Q: How does this antibody Fv sit on its target, the FAD assembly factor SdhE from an unclassified Candidatus Pelagibacter?

Target: MNEISILKKKIIYIAQHRGIKEMDILLSEFVKKYLDELTSIELNDLYEFLQHNDNNIFDWYNNKISLPSNSITSRLKNFKI

Starting design: VH: EVQLQQSGAELVKPGASVKLSCTASGFSLDGYYVHWVKQRPEKGLEWIGRIHMERKSTKYDPKFQDKATITADTSSNTAYLQLSSLTSEDTAVYYCAGQKDDRKQYWGQGTTLTVSS VL: DIQMTQSPASLSASVGETVTITCRASGNIFSLLAWYQQKQGKSPQLLVYNANNLKDGVPSRFSGSGSGTQYSLKINSLQPEDFGSYYCQHFFGYPLTFGGGTKLEIK

A: All structures and binding effects here are computed, not measured. Numbering is sequential along each chain; antibody residues carry HC (heavy chain) or LC (light chain), and unlabelled residues are the target's. LC CDR-L1 covers the helical stretch from E3 to K10, while CDR-L3 meets N44, D45 and Y47. HC CDR-H3 touches T39 and S40, and CDR-H2 reaches N70, S71 and S74 and forms salt bridges with D45 and E48.

Q: HC R50 pairs with D45, LC S31 touches E3, and LC F92 rests on L7 and Y47. How would you categorise HC R50K with LC S31A and F92P?

A: Strongly affinity-reducing, as predicted, with no reliable pose. Proline removes an aromatic contact and constrains the loop, but any of the three could be responsible.

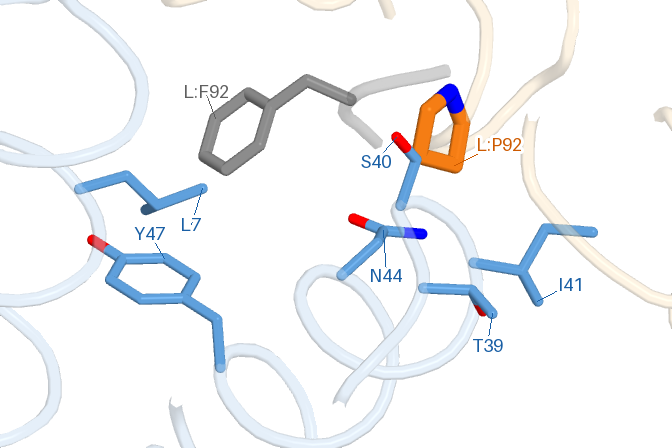
LC F92P overlaid on the earlier pose near L7 and Y47, with the old side chain gray, the new one orange and target residues blue. Each close-up shows one of several predicted models, with close polar atoms joined by dashes; some don't hold up in repeat predictions, and the text doesn't count them.

Q: The backbone of LC G93 hydrogen-bonds to N44. LC G93R: keep or toss?

A: Toss; predicted binding is far worse, and the pose is uncertain. Arginine may not fit where the backbone comes so close.

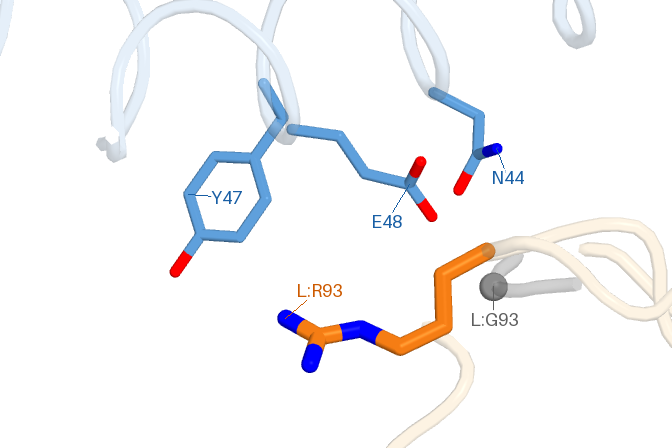
LC G93R near N44, Y47 and E48.

Q: HC D101 grazes T39, HC D102 hydrogen-bonds to S40, and LC F30 lies against E3, I6, L7 and K10. Do HC D101N and D102E with LC F30W make a better binder?

A: No, a far poorer one in the prediction, without a dependable pose. Tryptophan may be too bulky, though it isn't tested alone.

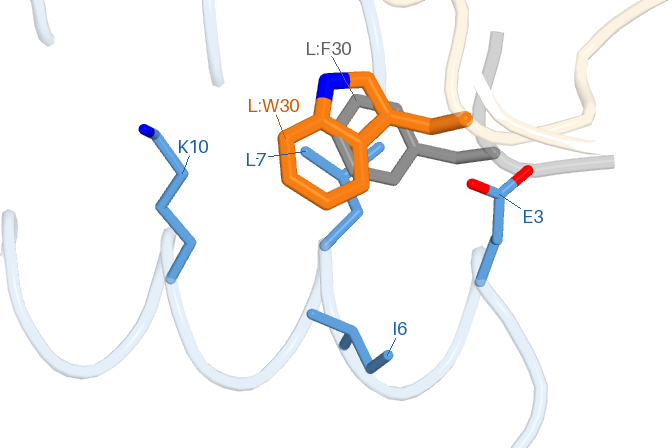
LC F30W beside E3, I6, L7 and K10.

Q: LC S31 contacts E3. What's the binding outcome of LC S31T?

A: A large predicted reduction, with no convincing pose. The starting contacts don't explain why one extra methyl costs so much.

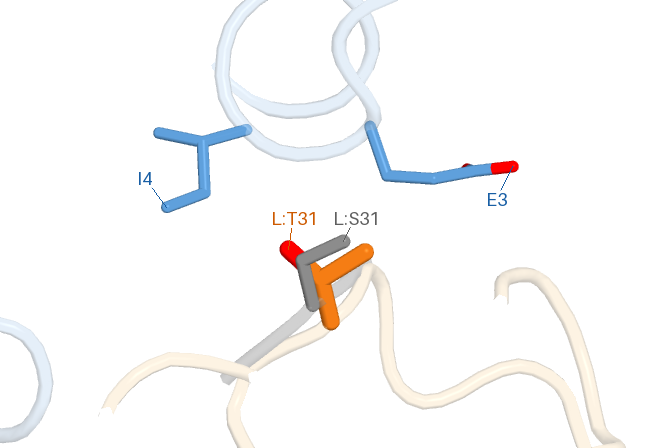
LC S31T beside E3 and I4.

Q: HC R55 leans on S71 and S74, and LC F30 on the first helix. Would HC R55D with LC F30Y leave binding unaffected?

A: No, predicted binding rises greatly, and this becomes the reference. HC D55 hydrogen-bonds to the side chain and backbone of S69. LC Y30 keeps the ring's packing and adds a hydrogen bond to K10. HC Y33 also gains a bond to D45, and HC Q99 meets I41. The added polar contacts probably help, but neither mutation can take sole credit.

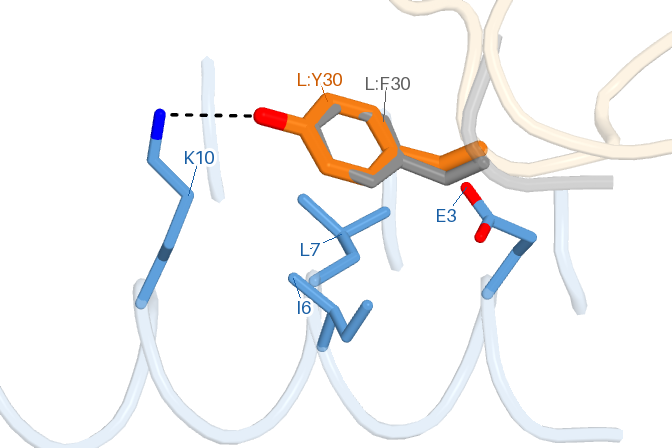
LC F30Y beside E3, I6, L7 and K10.

Q: HC D102 hydrogen-bonds to S40 and the I41 backbone, and LC N50 to S40. Which category fits HC D102S with LC N50Y?

A: Sharply affinity-reducing in the model, which finds no secure pose. Changing both partners of S40 plausibly dismantles that polar network.

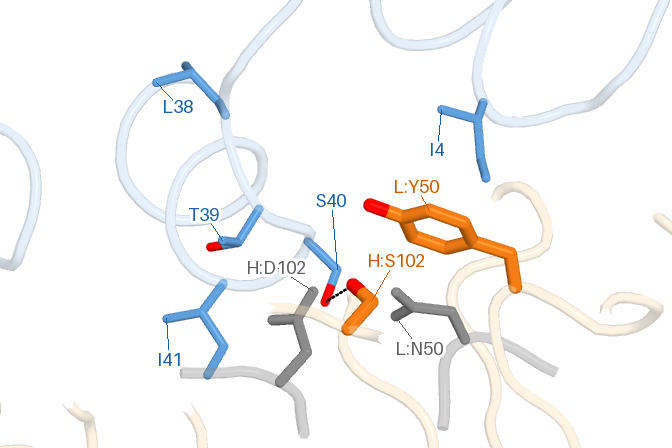
LC N50Y and HC D102S around I4, T39, S40 and I41.

Q: HC D102 holds S40, LC Y30 bonds to K10, and LC S31 skims E3. Keep or toss HC D102Q with LC Y30I and S31K?

A: Toss; modelled binding worsens greatly, and placement is unreliable. Losing the carboxylate or the aromatic ring could each matter.

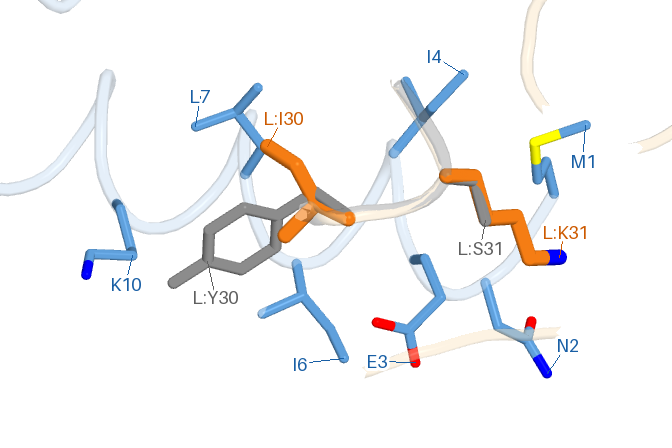
LC Y30I and S31K overlaid on the earlier pose near E3, L7 and K10.

Q: HC E54 hydrogen-bonds to S74, LC Y30 covers the first helix, and LC L32 touches I4 and S40. Does HC E54L with LC Y30N and L32V beat the reference?

A: No, it is predicted to be much poorer, with no trustworthy pose. Leucine's side chain cannot hydrogen-bond, and the smaller LC residues probably cover less of the helix.

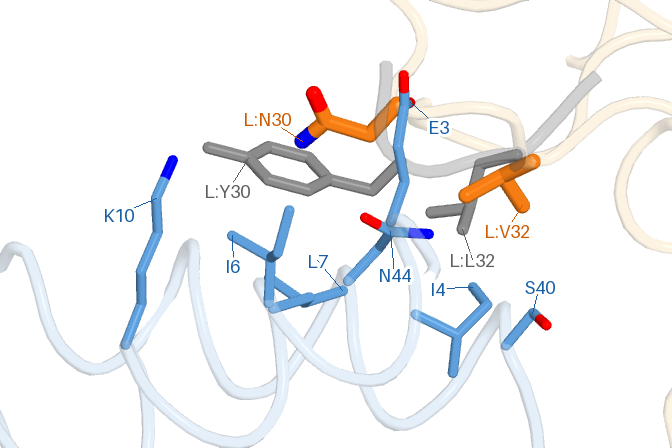
LC Y30N and L32V near I4, L7, K10 and S40.

Q: HC D55 bonds to S69, HC D102 to S40, and LC S31 skims E3. What comes of HC D55E and D102I with LC S31A?

A: A large reduction in computed binding. HC E55 shifts to N70, LC A31 touches E3, and HC I102 only brushes S40. The lost hydrogen bonds at both HC sites are plausible causes.

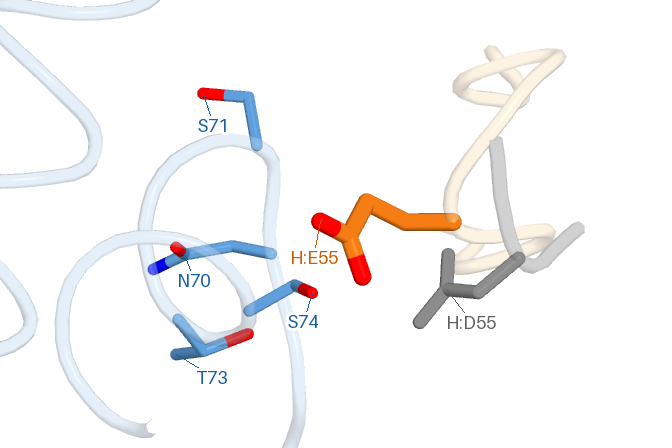
HC D55E near N70, S71 and S74, with the old binder overlaid on the new pose.

Q: HC K100 only just reaches I41. Is it true that HC K100S leaves binding unaffected?

A: No, predicted binding drops. The serine grazes T39, while HC Y33 loses its bond to D45 and HC Q99 leaves I41. The lysine may help position its neighbours.

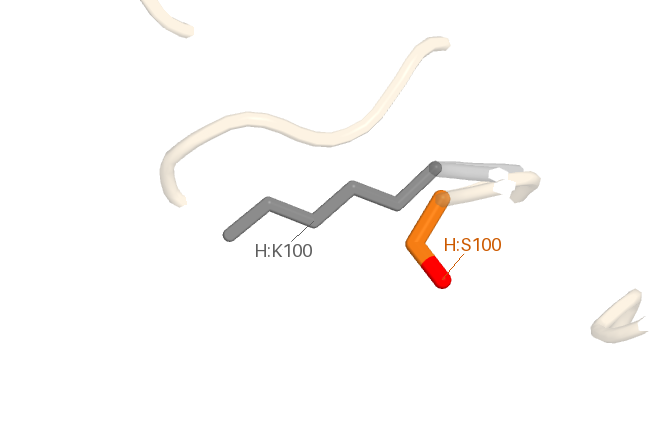
HC K100S, with the old binder overlaid on the new pose and no target residue close enough to draw.

Q: HC Y33 bonds to D45 and the S71 backbone, HC D55 to S69, and LC Y30 to K10. How do you classify HC Y33M and D55I with LC Y30G?

A: As heavily affinity-reducing in the prediction, with the pose unresolved. None of the replacements can reproduce those side-chain hydrogen bonds, a likely reason.

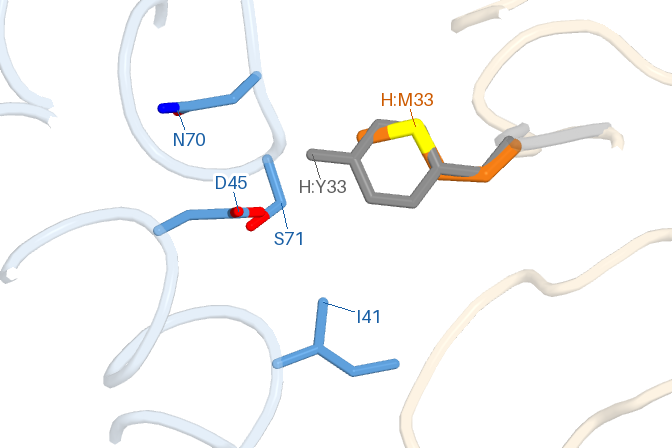
HC Y33M overlaid on the earlier pose near I41, D45, N70 and S71.

Q: HC D102 engages T39, S40 and I41, LC L32 touches I4 and S40, and LC Y94 rests on E48. Keep or toss HC D102E with LC L32I and Y94F?

A: Keep; predicted binding improves, making this the reference. HC E102 retains the S40 bonds and packs against I41, while HC D101 settles on T39. LC I32 stays on S40 and LC F94 on E48. These conservative changes may refine the fit, though their shares are unknown. Glutamate is evidently tolerated here, despite the earlier design containing it.

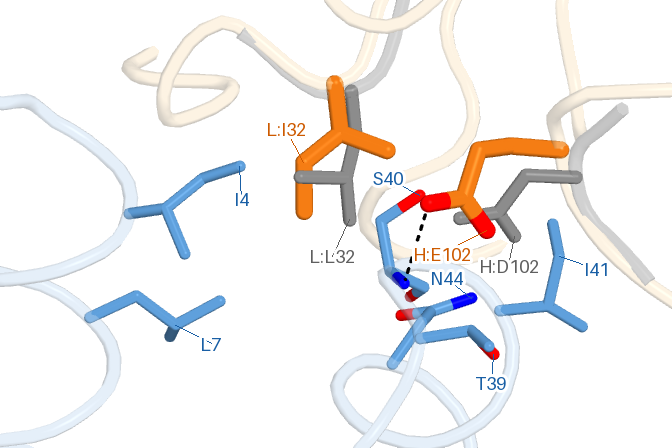
HC D102E and LC L32I around I4, T39, S40 and I41.

Q: HC Y33 links D45 and S71, and LC Y30 spans E3 to K10. Is the version with HC Y33V and LC Y30G the better binder?

A: No, it is modelled as far poorer and cannot be placed reliably. Removing both tyrosines probably sacrifices packing and hydrogen bonds on two separate patches.

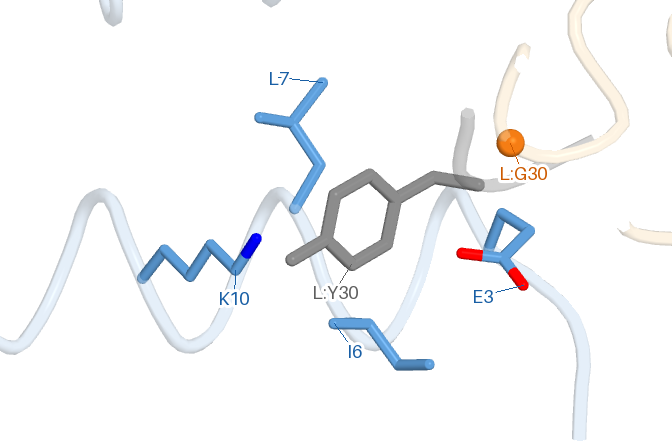
LC Y30G beside E3, I6, L7 and K10.

Q: HC H52 bonds to S69 and touches N70; LC F91 packs against I41, its backbone bonding to N44. What's the outcome of HC H52Y with LC F91Y?

A: No meaningful predicted shift, so the reference stays. HC Y52 trades the S69 bond for packing on N70 and S71, LC Y91 keeps the same contacts, and LC I32 leaves S40. Gains and losses may cancel.

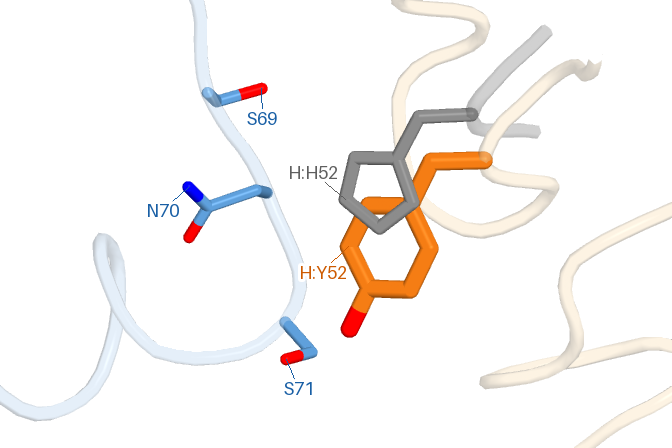
HC H52Y beside S69, N70 and S71.

Q: HC D55 hydrogen-bonds to S69. Would HC D55E alone leave binding unaffected?

A: No, computed binding rises, and this is the new reference. Glutamate still touches S69 but bonds to S74, apparently benefiting from its longer reach. HC Y33 gains packing on D45, and LC F94 on N44. Its earlier poor showing therefore probably reflects the accompanying mutations or the different background.

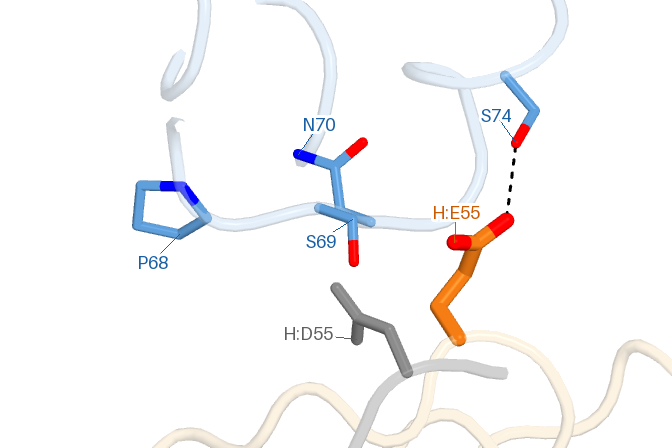
HC D55E near S69, N70 and S74.

Q: LC F92 lies against L7 and Y47. How would you categorise LC F92Y?

A: Affinity-reducing, by prediction. The ring keeps both contacts, but LC I32 loses I4 and LC F94 loses N44. The hydroxyl may disturb nearby packing without gaining a bond.

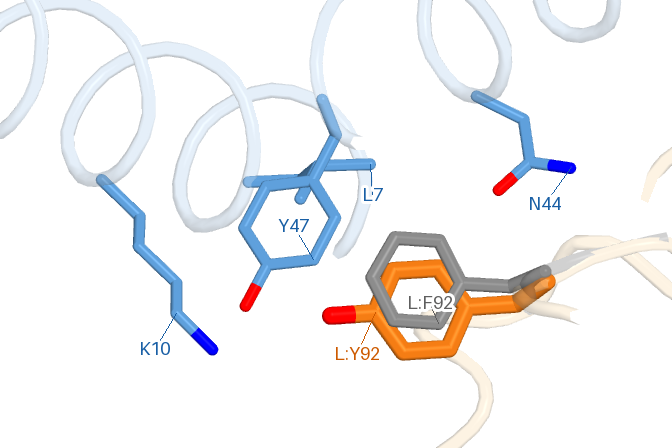
LC F92Y near L7, N44 and Y47.

Q: HC Y33 and R50 both engage D45, and LC S31 touches E3. Keep or toss HC Y33N and R50L with LC S31R?

A: Toss; expected binding is far worse. HC N33 retains only I41, which HC L50 scarcely reaches, and CDR-H2 loses contacts with S69. LC R31 touches E3 without a salt bridge. Stripping D45 of its polar partners probably contributes.

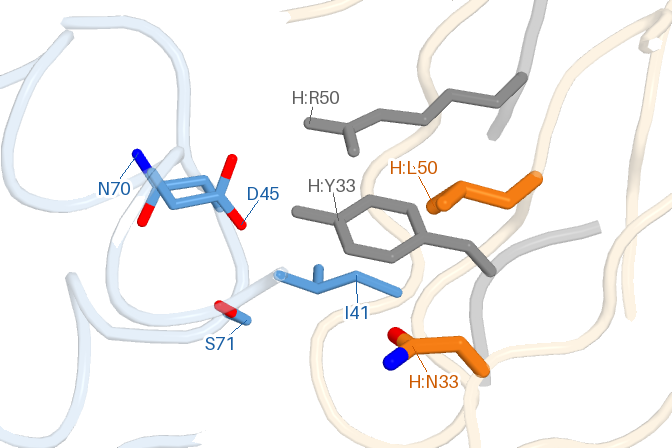
HC Y33N and R50L near I41, D45 and S71.

Q: HC Y33 bonds to D45 and S71, LC N50 to S40, and the LC G93 backbone to N44. Does HC Y33T with LC N50R and G93T outperform the reference?

A: No, predicted binding is far poorer, with no credible pose. Threonine lacks tyrosine's reach, and the larger LC residues may crowd the interface.

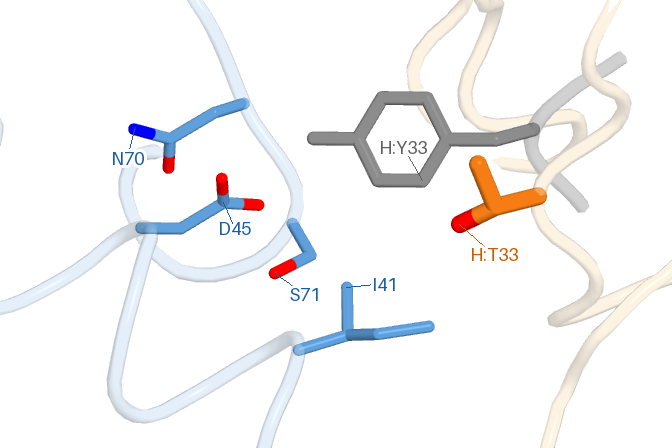
HC Y33T near I41, D45, N70 and S71.

Q: Which design is best overall?

A: The one carrying HC R55E and D102E with LC F30Y, L32I and Y94F. It is predicted to bind far better than the start, with a confidently modelled interface.

Final design: VH: EVQLQQSGAELVKPGASVKLSCTASGFSLDGYYVHWVKQRPEKGLEWIGRIHMEEKSTKYDPKFQDKATITADTSSNTAYLQLSSLTSEDTAVYYCAGQKDERKQYWGQGTTLTVSS VL: DIQMTQSPASLSASVGETVTITCRASGNIYSILAWYQQKQGKSPQLLVYNANNLKDGVPSRFSGSGSGTQYSLKINSLQPEDFGSYYCQHFFGFPLTFGGGTKLEIK

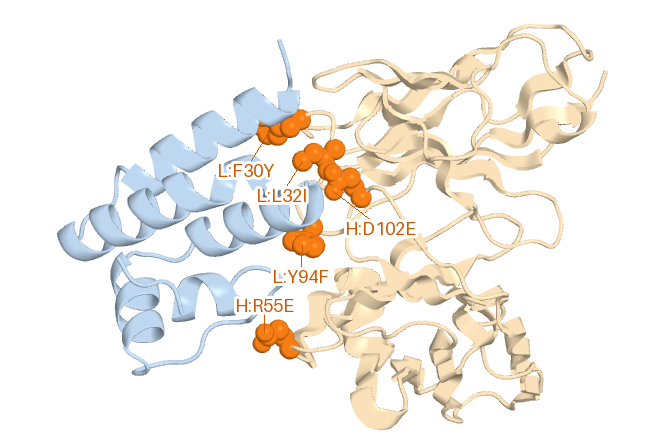
The final complex, with the target pale blue, the binder pale orange and side chains that differ from the start as orange spheres.

Q: What does this target want from a binder?

A: The predictions favor aromatic cover on the first helix: LC Y30 across E3, I6 and L7, bonding to K10, and LC F92 on L7 and Y47. Around S40 they favor a carboxylate at HC 102, with LC N50 and an aliphatic residue at LC 32. Acidic D45 and E48 pair with basic HC R50 and K59, HC Y33 bridges D45 and S71, and glutamate suits HC 55 beside S69 and S74. Several of these preferences rest on contacts or combined mutations, so they remain tentative.

Single mutations argue against arginine at LC G93, threonine at LC S31, tyrosine at LC F92 and serine at HC K100. Every design that strips the ring from HC 33 or LC 30, or the acid from HC 102, also has much weaker predicted binding, though always alongside other changes.